Designing a minibinder for a nucleotidyltransferase domain-containing protein

The target is a nucleotidyltransferase domain-containing protein from Actinomycetota.

Target sequence: MEMNSKQVRAALREAGVGVAYLFGSRARADARPDSDVDIGLLLDEPLGLMGELRLATRISEALQVADVDVVDLSRAPLGLRGRVVQEGRLLLDDDPNRRVAFEVRTRMQYFDEHPTLQRLARAHIAHVAERGLNG

Starting binder sequence: MIREIRIDDDYTIEFPDPDDGGPPQAYPVFEGDELTRIAIMAPKSELDGARAFAREVAERLGREIAETSVEESKLYAMLEVYFR

Co-folded model of the target and the binder:
């Protein structure tokens, strides 16, 4: 059963989800066949308990796996969002603008807390600007 | 994951591996095969450099910039570049 199947995407779309990620152990190289399926969602409005259960059930049926969890990444802590950006696999991207904004905002928040990496970023941008543009 | 936009034999835009945690990056936004936007993350002090980079990318791609916008965090800015 493919994680990015038409059935999984259909379940997500029917729930009103435009952007979703697979994360956790199933997204990493060390995944086991019995690992939980963790799905991260970008949502304007929470699905609520019943909405989450219905979606998880639909995905569980589509993948024929027992343990599917859905997580609202729009309201998740930075640590979880960071793991999704770093390790996750995109399952659905009907809203590329939203996807990229989420990933960039997550990285900006990360670098706000780790300013020592700022030096590397400056060197790259300055190099491009000097090459052909006056910035 | 490293993502690239190939412009021609002489120029490639590379996006750093998220595992490295390095800034800044340029993030292409595709609708199908069409590049519609680039988001550029940079320190706020380097926003002028990010604008220069955006103009170079647009020029290399043969595209026109329709508009830009900026969203800021504590130390960083996301420059969003929309193509015509």
């Amino acid at each position: 059963m493919e994680m990015n199947s038409k059935q999984v995407r259909a379940a997500l779309r029917e729930a009103g989800v435009g952007v979703a990620y697979l994360f956790g152990s199933r997204a990493r190289a060390d995944a086991r066949p019995d690992s939980d399926v963790d799905i991260g969602l970008l949502l304007d409005e929470p699905l609520g308990l019943m909405g989450e259960l219905r979606l998880a059930t639909r995905i569980s049926e589509a993948l024929q796996v027992a343990d599917v969890d859905v997580v609202d990444l729009s309201r998740a802590p930075l640590g979880l969002r960071g793991r999704v950006v770093q390790e996750g696999r995109l399952l659905l991207d009907d809203d590329p603008n939203r996807r990229v904004a989420f990933e960039v905002r997550t990285r900006m928040q990360y670098f706000d807390e780790h300013p020592t990496l700022q030096r590397l970023a400056r060197a790259h941008i300055a190099h491009v600007a000097e090459r052909g543009l006056n910035g | 994951m490293i993502r690239e936009i190939r412009i021609d034999d002489d120029y490639t835009i590379e996006f750093p591996d998220p595992d490295d945690g390095g800034p800044p990056q340029a993030y292409p936004v595709f609708e199908g095969d069409e590049l519609t936007r680039i988001a550029i993350m940079a320190p706020k002090s380097e926003l002028d450099g990010a604008r220069a980079f955006a103009r170079e990318v647009a020029e290399r791609l043969g595209r026109e910039i329709a508009e830009t916008s900026v969203e800021e965090s504590k130390l960083y800015a996301m420059l969003e570049v929309y193509f015509r």

All structures and binding outcomes described here are predicted by computation, and none is a laboratory measurement.

1. The starting binder is the first reference. What happens when the swap E71F puts an aromatic ring in place of a strand glutamate that forms a salt bridge with target R105? Result: The design ranks lower. It has no reliable predicted pose, possibly because phenylalanine cannot pair with the arginine's positive charge.

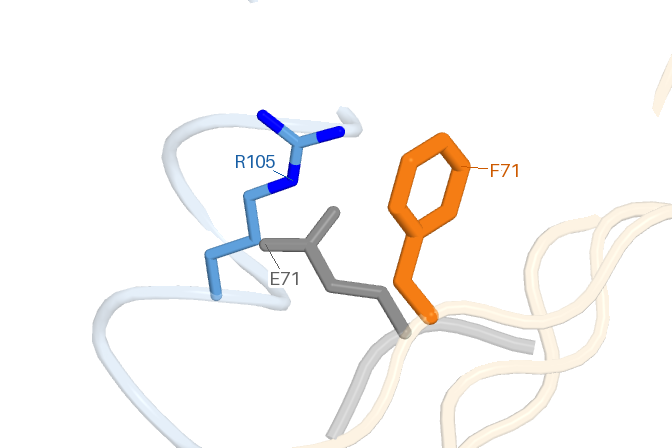
E71F beside target R105, with the old side chain in gray, the new one in orange and the target in blue. These views use one predicted model apiece and draw its polar contacts as dashes; the text counts only contacts that most of the models share.

2. Binder Y11 rests against target R131, while on the binder's helix F53 grazes target V128 and G49 and A50 make no lasting contact. How do Y11L, G49E, A50F and F53W fare together? Result: The set is computed to be unfavorable. The binder shifts, L11 meets target L133, and binder Y27 loses its packing against target R107, though binder Y76 gains a hydrogen bond to target Q118. The enlarged helix residues find no steady partner, so their bulk seems to add little.

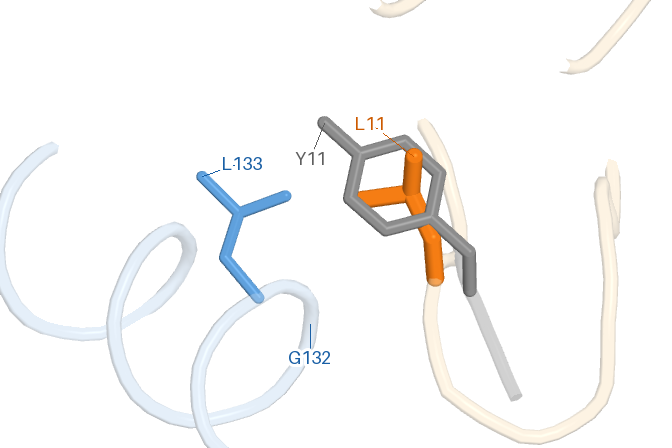
Y11L near target G132 and L133, with the old binder overlaid on the new pose.

3. What does P24A do to a loop whose proline lies against target A121 and I125? Result: The ranking is essentially unchanged, and the reference stays. The pose moves and A24 has no stable contact, suggesting that the proline's packing is dispensable.

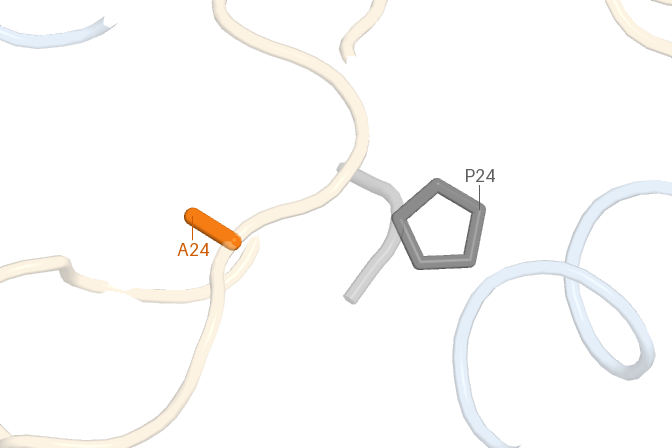
P24A, with the old binder overlaid on the new pose and no target residue near enough to draw.

4. Binder M41 nestles among target V104, R107, M108 and F111, and binder E46 pairs with target R122. Binder Q25 skims target R107, while binder R60 has no steady partner. What follows from Q25M, M41L, E46A and R60I? Result: This design ranks lower, with no dependable pose. The branched leucine or the lost salt bridge could be responsible, but their effects cannot be separated.

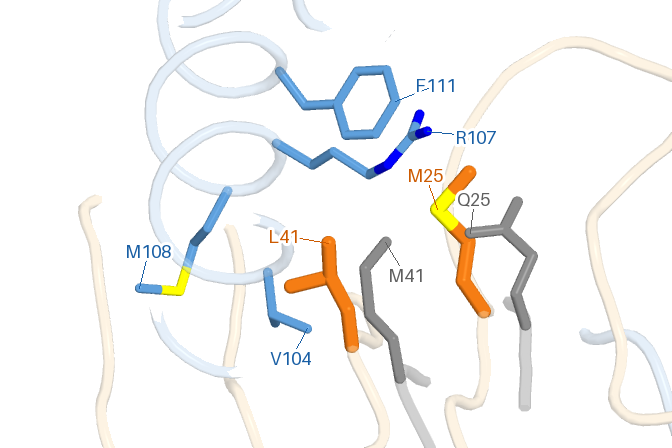
M41L and Q25M with target V104, R107, M108 and F111.

5. How does the binder respond to F30L, A50I, R55T and E56V? Its F30 brushes target P96 and its E56 leans on target L133, while its A50 and R55 make no regular contact. Result: It ranks far lower and cannot be placed with confidence. These sparse contacts do not explain so large a drop.

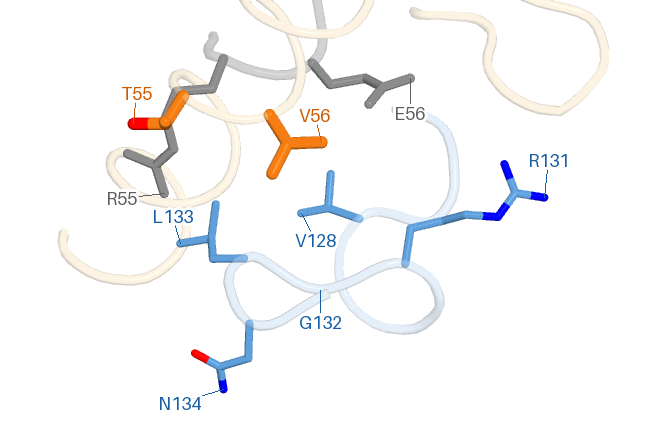
E56V and R55T near target V128, R131 and L133.

6. Binder Y27 covers target V100, V104 and R107, hydrogen bonding to the arginine. Binder S73 touches target M108 and hydrogen bonds to target D112. What comes of Y27H with S73R? Result: The pair is computed to be strongly unfavorable, and no clear pose emerges. A long arginine may not fit where the small loop serine sits, although histidine could also contribute.

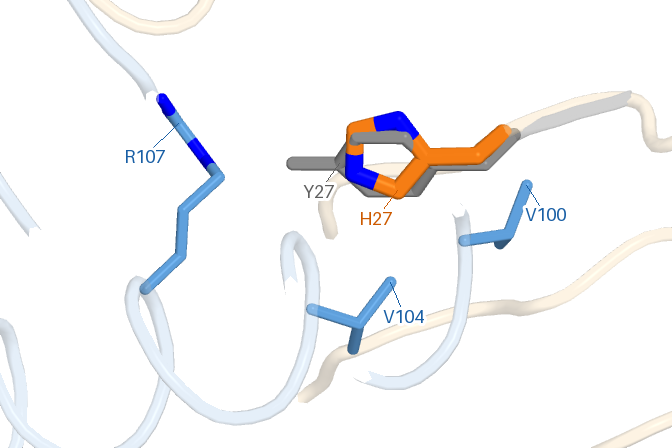
Y27H, overlaid on the earlier pose, with target V100, V104 and R107.

7. Binder P23 contacts target F111 and A121 from a loop, and binder R37 hydrogen bonds to target N97 from a strand. What if both become methionine, through P23M and R37M? Result: The design ranks higher and becomes the reference. In a shifted pose, M23 lies on target F111 and M37 on target N97 and V100. Binder Y82 reaches N97, while binder Y27 leaves V100. Flexible nonpolar side chains may suit these patches, but neither swap can be credited alone.

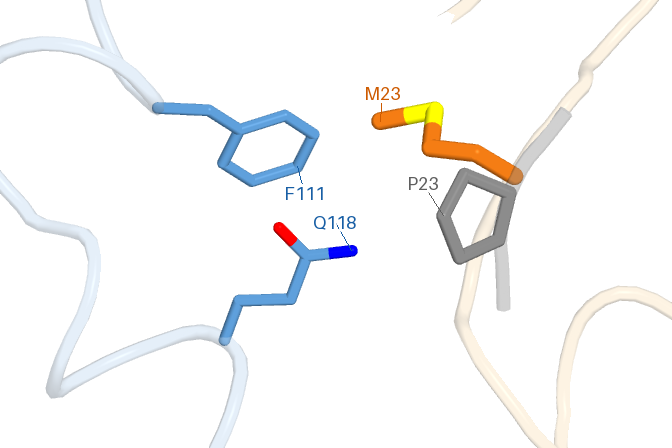
P23M with target F111 and Q118, the old binder overlaid on the new pose.

8. Binder Y27 now rests on target V104, and binder G22 just reaches target R122. Where do G22Y and Y27D leave the design? Result: It ranks about level, so neither swap is kept. The pose shifts, Y22 finds no steady partner, and D27 only grazes target V100 and V104. A ring at position 27 appears not to be essential.

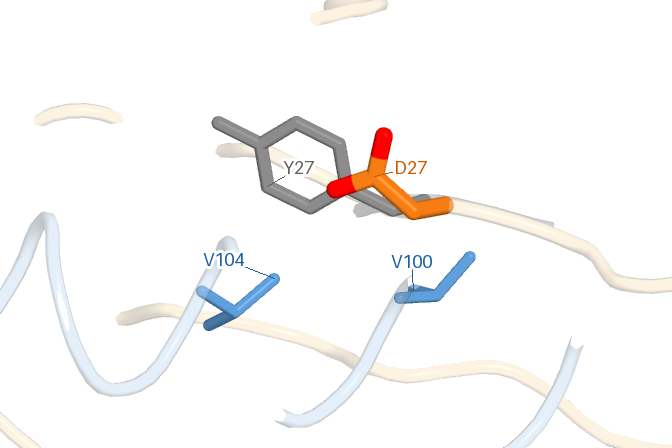
Y27D with target V100 and V104, the old binder overlaid on the new pose.

9. What is the effect of G21D, M23F, M37L and M41V? In the reference, G21 skims target Q118, M23 touches target F111, M37 touches target N97 and V100, and M41 spans target V104, R107, M108 and F111. Result: The combination is computed to be unfavorable. As the binder shifts, D21 has no lasting contact and F23 stays on F111, but L37 keeps only N97 and V41 only M108. The shorter, branched side chains probably lack methionine's reach.

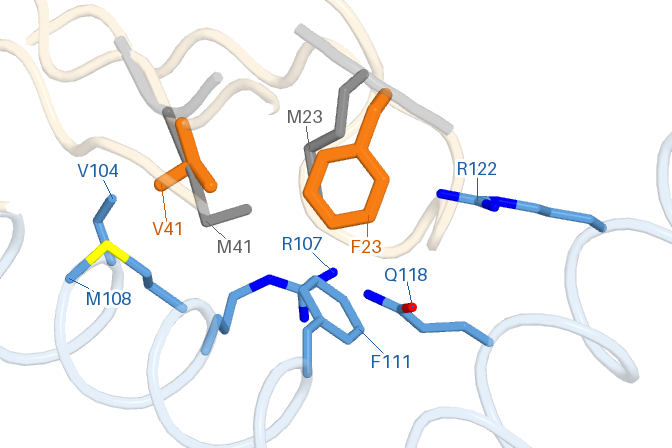
M41V and M23F with target residues including V104, R107, M108 and F111.

10. Binder Y76 lies across target M108, F111 and D112 and hydrogen bonds to target Q118. Binder E71 pairs with target R105, binder G21 grazes Q118, and binder D19 has no stable contact. How do D19E, G21W, E71F and Y76L compare with the reference? Result: The design ranks far lower, and its pose is uncertain. E71F is unfavorable alone in design 1, and losing the tyrosine's ring and hydroxyl may add to the cost.

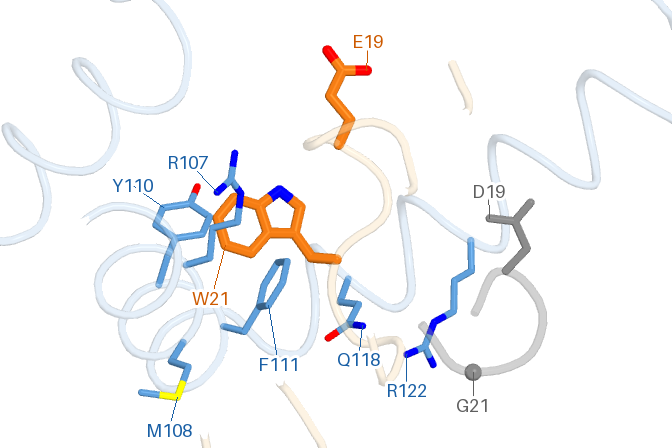
G21W and D19E, overlaid on the earlier pose, near target F111, Q118 and R122.

11. Binder M37 sits on target N97 and V100, E71 on target R105, and Y76 on the patch around target F111, while E80 brushes target A101. What do M37E, E71L, Y76R and E80R bring? Result: They are computed to be strongly unfavorable, leaving no trustworthy pose. Likely causes are the lost salt bridge and the new charges against partly nonpolar surfaces.

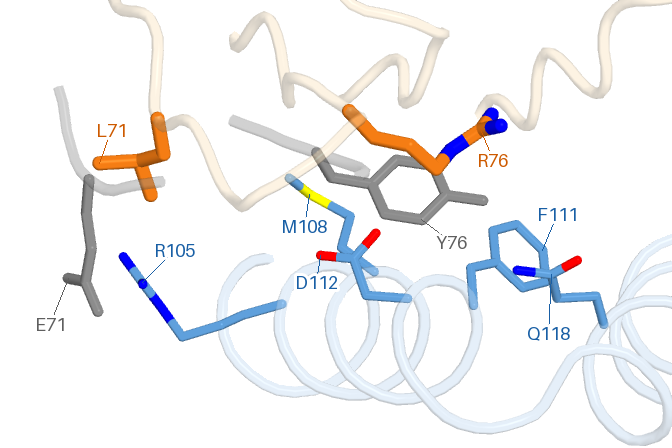
Y76R and E71L with target R105, M108, F111, D112 and Q118.

12. Binder V29 fits against target P96, N97 and V100, and the backbone of binder L75 hydrogen bonds to target D112. Binder Q25 and I38 lack steady contacts. How does a design with Q25L, V29R, I38T and L75E rank? Result: Far lower, with no convincing placement. Arginine may crowd the valine's site, and E75 may be repelled by D112.

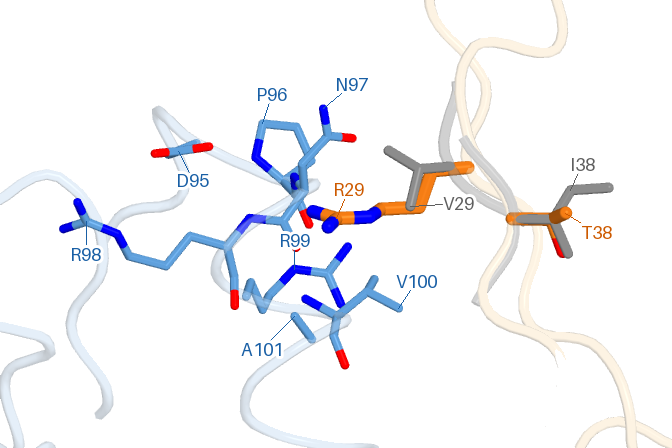
V29R and I38T, overlaid on the earlier pose, near target P96, N97 and V100.

13. Binder E80 makes glancing contact with target A101. What does trimming it with E80A do? Result: The swap is computed to be roughly neutral and is not carried forward. The pose shifts and A80 holds no contact, so the glutamate probably contributes little in this reference.

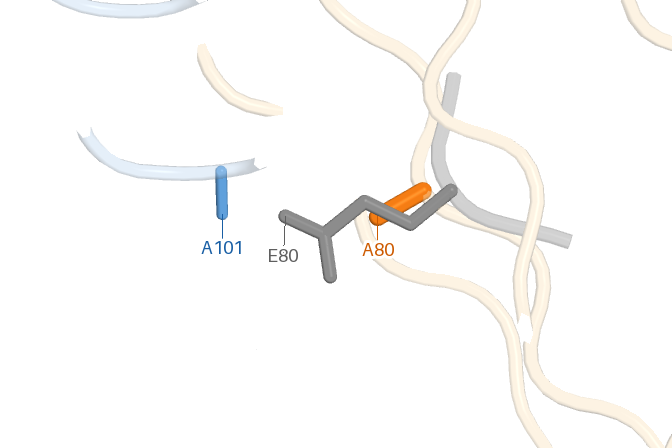
E80A beside target A101.

14. What about V29I and Y76H, where the valine meets target P96, N97 and V100, and the tyrosine meets target M108, F111, D112 and Q118? Result: The design ranks lower. I29 keeps the same partners, and H76 stays on M108 and F111 but hydrogen bonds to D112 instead of Q118. In the altered pose, binder Y27 regains target V100 and R107, while binder M37 loses V100 and binder Y82 loses N97. The smaller ring may reach less well, though isoleucine's added bulk could also matter.

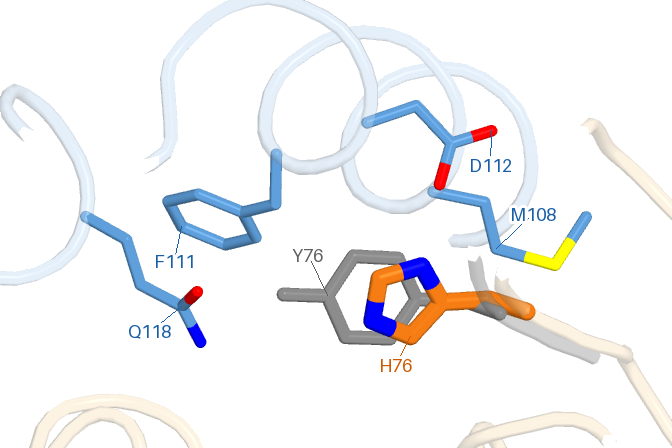
Y76H with target M108, F111, D112 and Q118.

15. Binder E71 pairs with target R105, and binder Y76 covers target M108, F111 and D112. Binder G21 and E80 lightly touch target Q118 and A101, respectively. What happens with G21D, E71R, Y76E and E80L? Result: The set is computed to be strongly unfavorable, and the pose is unresolved. Repulsion is plausible, since R71 would face the positive R105 and E76 the negative D112.

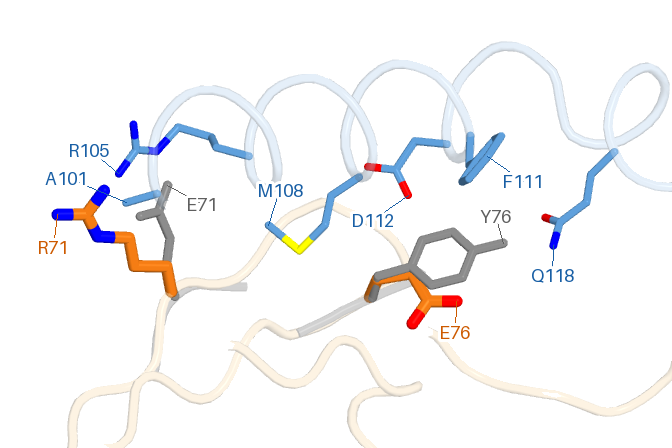
Y76E and E71R, overlaid on the earlier pose, near target R105, M108, F111 and D112.

16. Binder Q25 sits on a strand without a steady target contact. Does giving it a negative charge, through Q25E, change anything? Result: The swap is computed to be favorable, and this design becomes the reference. E25 forms a salt bridge with target R107, and the pose adjusts so that binder Y27 hydrogen bonds to the same arginine. Glutamate is about the size of glutamine, so charge pairing is the likely reason.

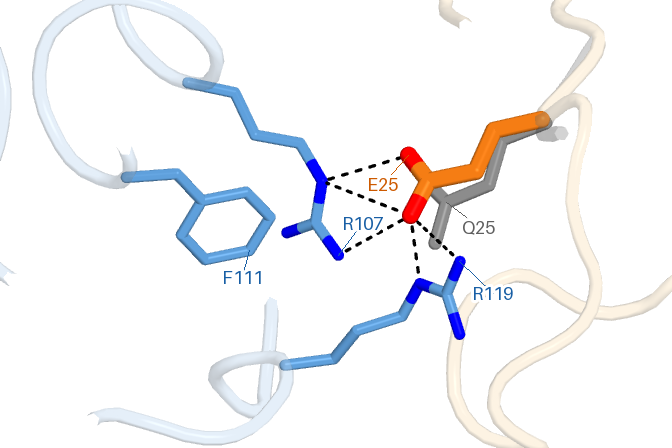
Q25E with target R107, F111 and R119, the old binder overlaid on the new pose.

17. Binder Y27 now contacts target V104 and R107, binder E31 skims target P96, and binder G22 and P24 have no lasting partners. How do G22L, P24A, Y27Q and E31K fare? Result: The design ranks higher and takes over as the reference. The backbone of L22 hydrogen bonds to target R122 and Q27 lies on target V100 and V104, while A24 and K31 hold no contact. With the pose shifted, binder M1 meets target F111, binder M23 meets target Q118, and binder D17 forms a salt bridge with R122, though binder M41 leaves V104 and R107. Closer engagement of the loop may explain the gain, which cannot be assigned to one swap.

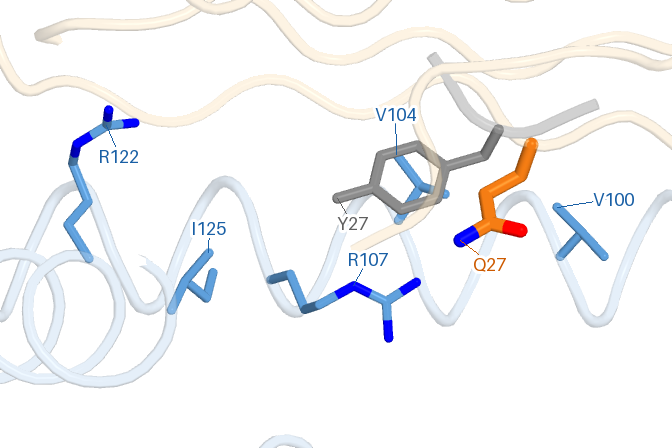
Y27Q with target residues including V100, V104 and R107.

18. Binder D17 and E71 form salt bridges with target R122 and R105, respectively. Binder Y76 covers the patch around target F111, and binder A77 grazes target M108. What do D17V, E71R, Y76I and A77D produce? Result: The design ranks far lower and has no reliable pose. Removing these charge pairs along with the aromatic ring probably takes away too much support.

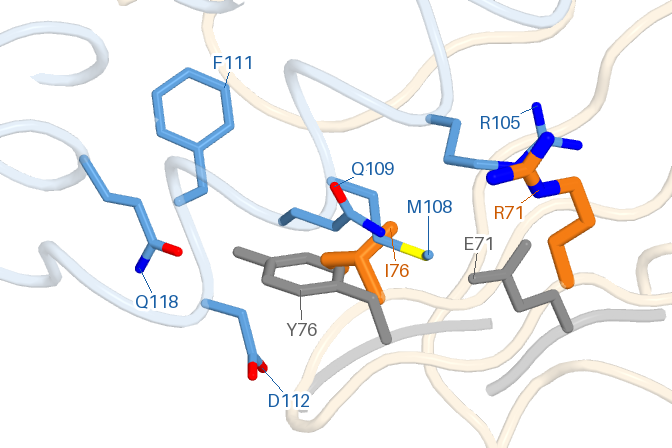
Y76I and E71R, overlaid on the earlier pose, near target R105, M108, F111 and D112.

The best overall is design 17, which ranks far higher than the start and has a confidently predicted interface. It carries G22L, P23M, P24A, Q25E, Y27Q, E31K and R37M.

Final binder sequence: MIREIRIDDDYTIEFPDPDDGLMAEAQPVFKGDELTMIAIMAPKSELDGARAFAREVAERLGREIAETSVEESKLYAMLEVYFR

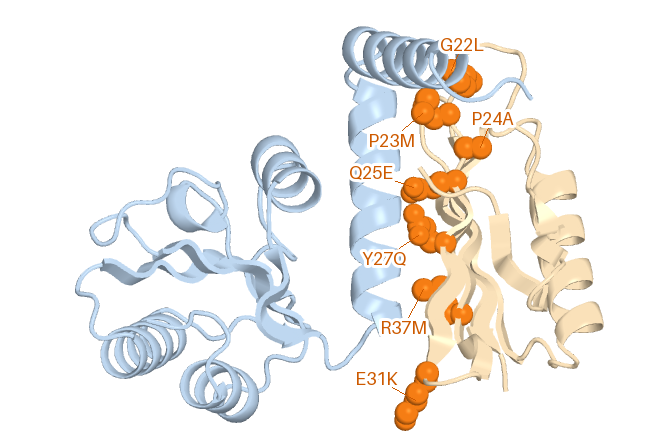
The final complex, with the target in pale blue, the binder in pale orange and side chains that differ from the start as orange spheres.

The predictions favor a binder that lays largely nonpolar strand side chains along the target's helical face from P96 to F111. Binder V29 and M37 cover the end near target V100, M78 covers the middle, and M41 and Y76 join loop residue M23 around target F111. Flexible methionines appear to suit positions 23, 37 and 41, and a compact valine suits 29. Tyrosine at 76 offers both a broad ring and a hydrogen bond to target Q118. Every design replacing it ranks lower, though always alongside other swaps.

Around this core, the predictions favor acidic side chains facing the target's arginines: binder E25 with R107, binder E71 with R105 and binder D17 with R122. Single swaps support the first two pairings. Target D112 takes hydrogen bonds from the binder's small S73 and the backbone of its K74 and L75, while binder positions 24, 27 and 80 tolerate some change. The predictions argue against removing the charge at binder position 71, placing like charges opposite target R105 or D112, and, less directly, putting short branched residues at binder position 41 or charged ones at 29 or 76.